Engineer: The target is a DUF2533 domain-containing protein: MRILPTVYKAKSEIARLEKYVFLAESYGEQTLEKQIIKHYAYIGSISKTVAHLNEKRANEGLAPIELSYAKEVIQSKPADALHRMVRTRYRQKMRHLQY

The starting antibody Fv, numbered sequentially along each chain, is: VH: QVQLQESGPGLVKPSETLSLTCTVSGGSILGLPYYNGWIRQPPGKGLEWIGSIDDGGVTDYNPSLKSRVTISVDTSKNQFSLKMNSMTAADTAVYYCARFYDEDYSTSPSDYDDEFDYWGQGTLVTVSS VL: QSALTQPPSVSGAPGQRVAISCTGSSALIGPGSFVHWYQQLPRTAPKLLIYGRSVRASGVPDRFSGSQSGTSASLVITGLQPEDEADYFCQSSDSDTLGRVFGTGTKVTVL

Analyst: All structures and binding effects here are inferred by computation, not measured.

Engineer: Does the variant with VH G56R and VL P31G/F34V improve binding?

Analyst: No, a large regression is predicted. Originally, VL P31 rests on target F22, VL F34 lies against target A15, R16 and K19, and VH G56 grazes target R87 and R91. The variant cannot be placed reliably. Smaller packing residues and an arginine beside two others could both hurt, but their effects cannot be separated.

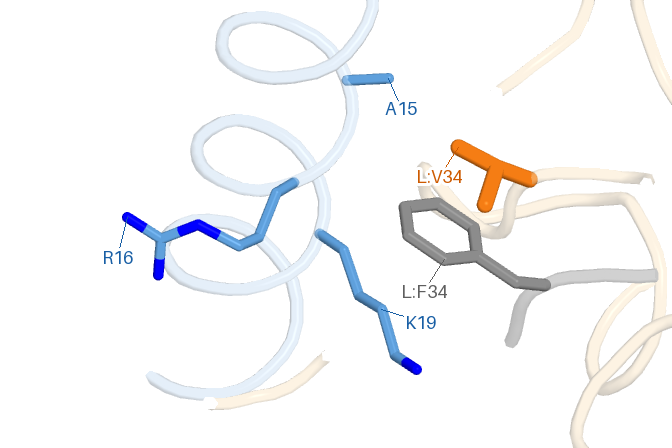
VL F34V beside target A15, R16 and K19, with the old side chain gray, the new one orange and target residues blue. These views use one predicted model apiece and draw its polar contacts as dashes; the discussion ignores those that don't recur across predictions.

Engineer: True or false: VH E103H would favor binding over the incumbent, our best design so far.

Analyst: False; it is predicted to disfavor binding. VH E103 makes a backbone hydrogen bond to target R16, which histidine only brushes. The pose shifts, and VH D104 loses its salt bridges to target K19 and R84. The glutamate may help position this acidic stretch of CDR-H3 against a basic surface.

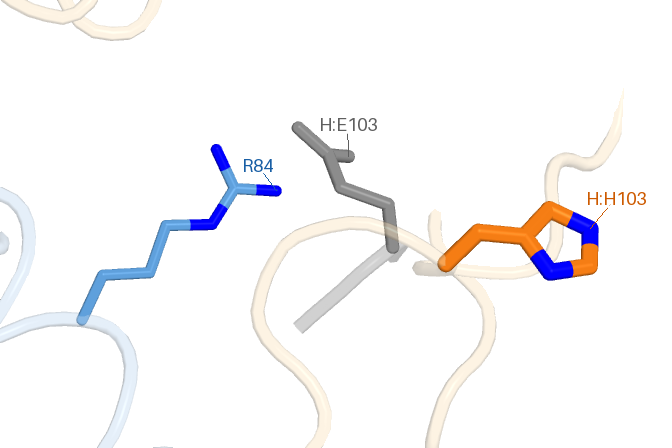
VH E103H, shown with target R84.

Engineer: Does VH L32A give better affinity than the incumbent has?

Analyst: No, poorer predicted affinity. This CDR-H1 leucine lies against target R91, Q92 and R95. Alanine keeps the R91 packing and makes a backbone hydrogen bond to R95, but the binder moves and VH D104 loses its bridge to target R84. Leucine's longer reach probably helps steady the pose.

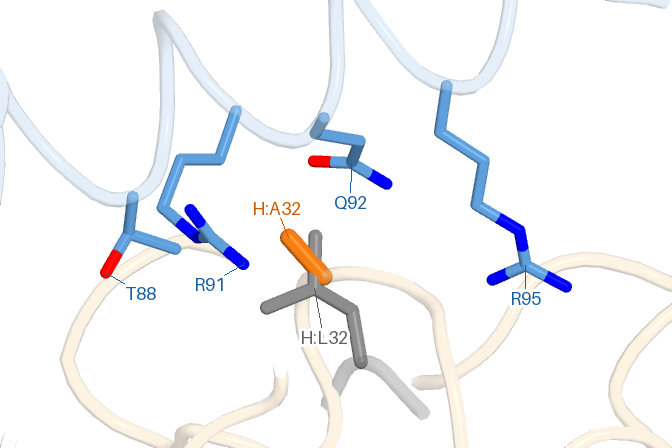
VH L32A with target T88, R91, Q92 and R95.

Engineer: Is the VL L98I variant a weaker or stronger partner?

Analyst: Weaker, the prediction suggests. The CDR-L3 leucine nestles against target P78, D80, A81 and R84, whereas isoleucine only skims R84 in a shifted pose. The two are equal in size, so the fit seems to depend on where the side chain branches.

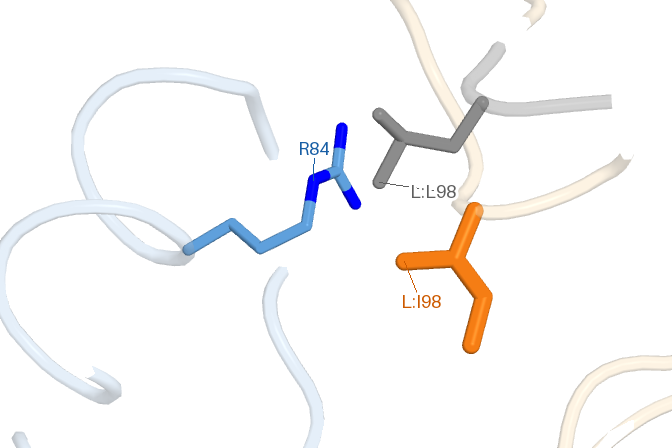
VL L98I near target R84, with the old binder laid onto the new pose.

Engineer: Could VH D104Q cost the binder some of its grip?

Analyst: Yes, the modelled grip loosens. This CDR-H3 aspartate forms salt bridges with target K19 and R84 and touches M85. Glutamine offers a backbone hydrogen bond to target R16 and packing against R84, but no salt bridge, and the pose changes. The negative charge appears to matter.

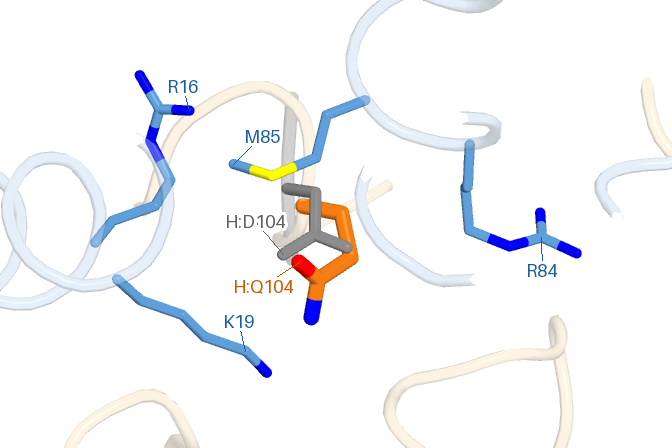
VH D104Q among target R16, K19, R84 and M85.

Engineer: Judge the VL P31V variant: does binding drop?

Analyst: Yes, predicted binding drops. Both residues meet target F22 from CDR-L1, so that contact does not explain it. Among other rearrangements, VL S95 loses its backbone hydrogen bond with target A81. Proline's rigidity may support the surrounding loops.

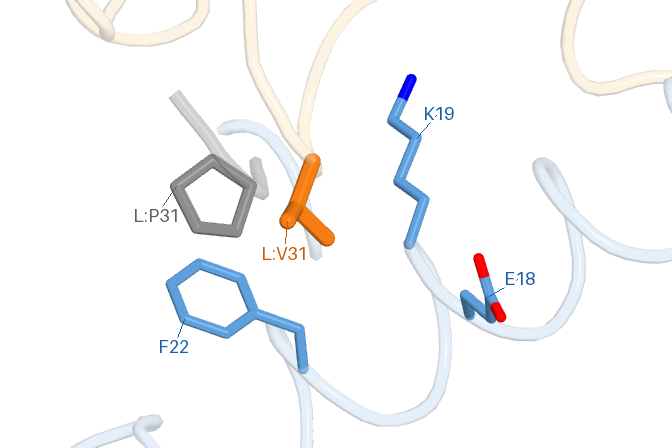
VL P31V beside target E18, K19 and F22.

Engineer: Is VH D104V/Y105E with VL G32D an improvement?

Analyst: No, the computed regression is severe, and no trustworthy pose emerges. Valine cannot form the salt bridges of VH D104, and glutamate replaces a tyrosine that packs against and hydrogen-bonds to target Q92. VL G32D adds charge where glycine skirts target K19, F22, L23 and A81. Any of these could contribute.

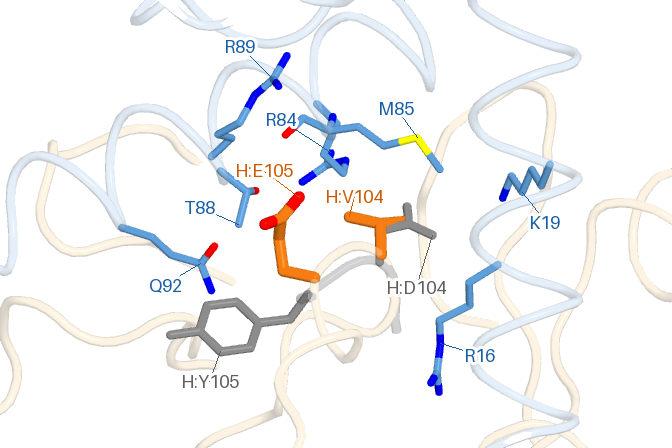
VH D104V/Y105E with target K19, R84, M85, T88 and Q92.

Engineer: True or false: VH D102T with VL F34Y/D96T would favor binding.

Analyst: False; it is expected to disfavor binding strongly. VH D102T removes a CDR-H3 salt bridge to target R84 and a hydrogen bond to T88. VL F34Y gains a hydrogen bond to the backbone of target R16 but stops packing against K19. VL position 96 stays in faint contact with target A79 and D80. The lost bridge is a plausible cause, though no mutation is isolated.

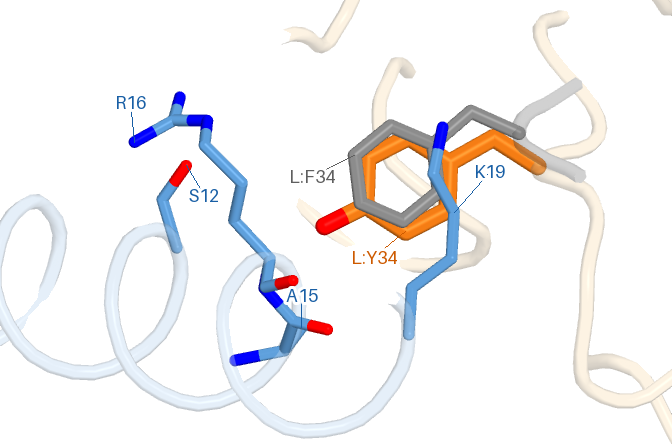
VL F34Y beside target S12, A15, R16 and K19.

Engineer: Does VL D96N give better affinity than the incumbent has?

Analyst: Yes, far better predicted affinity, and it becomes the incumbent. Both residues only graze target A79 and D80 from CDR-L3, so direct contacts explain little. Asparagine may relieve repulsion from D80 while keeping a similar shape. Elsewhere, VH D104 gains packing with target T88, VH S106 hydrogen-bonds to target E13, and VH P109 meets target P5.

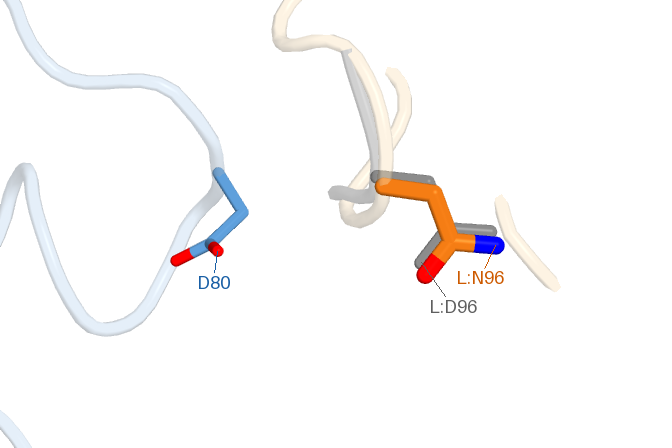
VL D96N near target D80.

Engineer: With that carried forward, does VL F34Q make a weaker or stronger partner?

Analyst: Much weaker, by prediction. The CDR-L1 phenylalanine covers A15, R16 and K19 on a target helix, while glutamine hardly reaches S12 and R16. VH E103 also loses a salt bridge to target K19. A nonpolar ring probably suits the alanine and the hydrocarbon stems of those basic side chains.

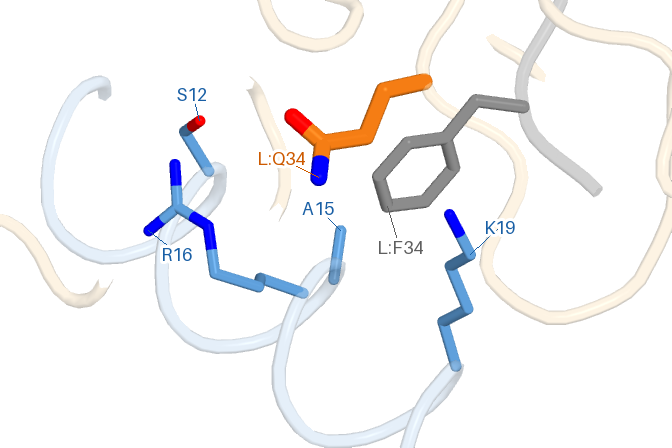
VL F34Q with target S12, A15, R16 and K19.

Engineer: Could VH Y112D with VL S93E/S95P cost some grip?

Analyst: No, the modelled grip tightens, and all three join the incumbent. In CDR-L3, VL S93 has no lasting contact, but glutamate forms a salt bridge with target R84. VL P95 keeps serine's backbone hydrogen bond with target A81 and adds packing against L23. VH Y112D gives up a glancing contact with target K9. The new VL contacts could explain the gain, but the credit belongs to the set.

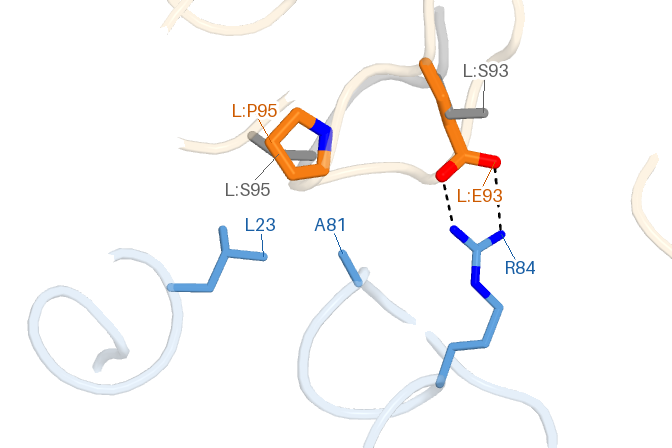
VL S93E/S95P with target L23, A81 and R84.

Engineer: Judge VH S106N/S110Y with VL G32F: does binding drop?

Analyst: Yes, computed binding drops sharply. VH N106 brushes target E13 instead of R16, and VH Y110 just reaches target Q92. VL F32 presses against target E18, K19 and F22, where glycine makes little contact. Meanwhile VL P31, F34 and P95 lose their packing with target F22, K19 and L23, respectively. The added ring may displace its neighbors, though the VH mutations could contribute.

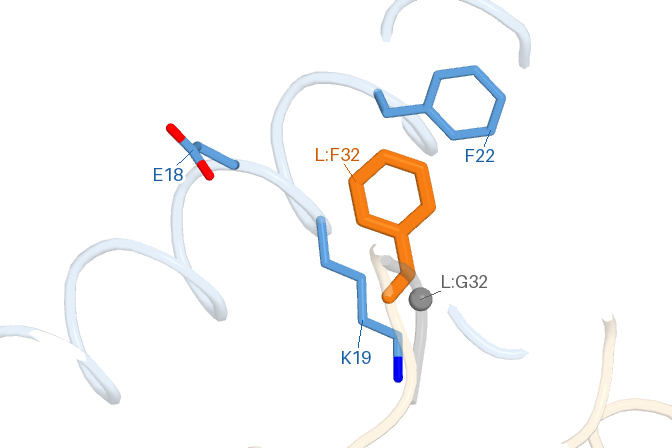
VL G32F beside target E18, K19 and F22, with the old binder laid onto the new pose.

Engineer: Does the VH P109F variant represent an improvement?

Analyst: No; predicted binding is neither better nor worse, so the incumbent stays. Proline skims target K9, and phenylalanine skims Q92. Although VH S106 and S110 gain hydrogen bonds, this CDR-H3 position seems too peripheral for a larger side chain to help.

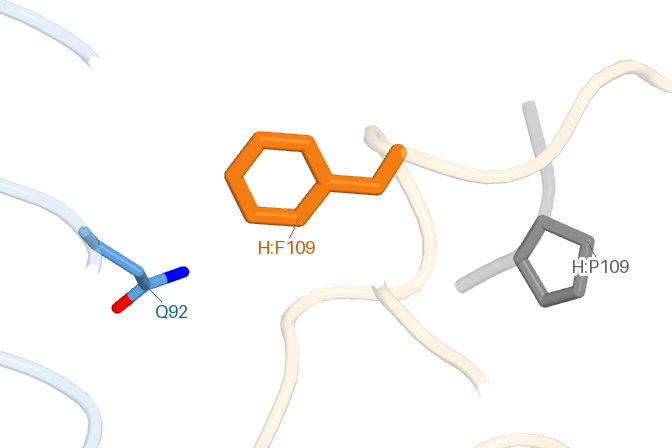
VH P109F near target Q92, with the old binder laid onto the new pose.

Engineer: True or false: VH G56R/D104Q with VL P95L would favor binding.

Analyst: False; a large loss is predicted. In CDR-H2, VH R56 puts positive charge against target R91, which glycine only grazes. VH Q104 again forfeits the bridges to target K19 and R84, while VL L95 keeps proline's contacts with target L23 and A81. Charge is the likely problem, though only VH D104Q has also been unfavorable alone.

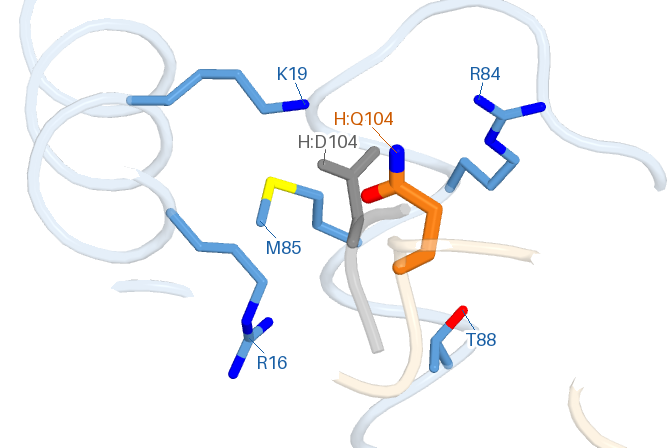
VH D104Q among target R16, K19, R84, M85 and T88.

Engineer: Does VH S110Y give better affinity than the incumbent has?

Analyst: No, about equal predicted affinity, so it is not kept. This CDR-H3 serine has no persistent contact, and tyrosine only brushes target K9, presumably burying too little surface to matter.

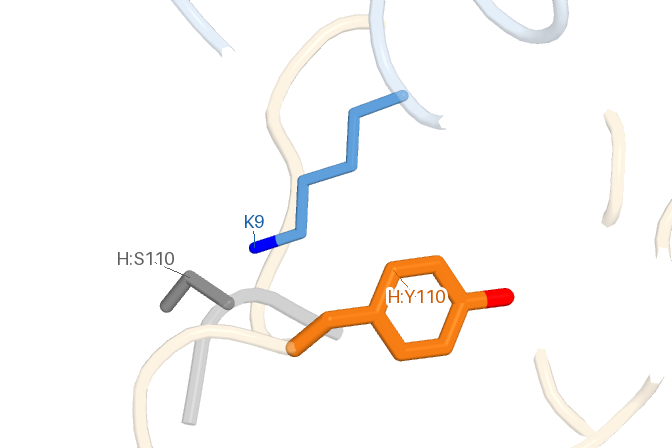
VH S110Y near target K9.

Engineer: Which design is best overall?

Analyst: The one carrying VH Y112D and VL S93E/S95P/D96N. It is predicted to bind far better than the start, with a confidently modelled interface: VH: QVQLQESGPGLVKPSETLSLTCTVSGGSILGLPYYNGWIRQPPGKGLEWIGSIDDGGVTDYNPSLKSRVTISVDTSKNQFSLKMNSMTAADTAVYYCARFYDEDYSTSPSDDDDEFDYWGQGTLVTVSS VL: QSALTQPPSVSGAPGQRVAISCTGSSALIGPGSFVHWYQQLPRTAPKLLIYGRSVRASGVPDRFSGSQSGTSASLVITGLQPEDEADYFCQSEDPNTLGRVFGTGTKVTVL

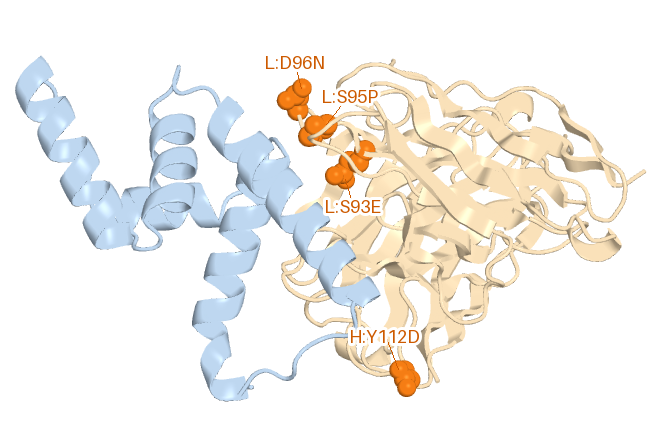
The final complex, with the target pale blue, the binder pale orange and side chains that differ from the start as orange spheres.

Engineer: What does this target want from a binder?

Analyst: The predictions favor acidic side chains facing its basic helices. VH D104 pairs with target K19 and R84, VH E103 with K19, and VL E93 with R84. VH D54 and D55, never varied, engage target R87, R91 and R95. Near target D80, however, neutral asparagine is preferred to aspartate at VL 96.

They also favor closely fitted nonpolar residues: VL F34 over target A15, R16 and K19, VL P31 on target F22, VL L98 along target P78 to A81, and VH L32 against target R91 and Q92. VL P95 adds contact with target L23. Aromatic rings at VH 109 or 110 bring no expected gain. Bulk at VL 32 and positive charge at VH 56 look risky, though both appear only in combinations. The clearest things to avoid are neutralizing VH E103 or D104 and reshaping the packing residues at VH 32 and VL 31, 34 and 98.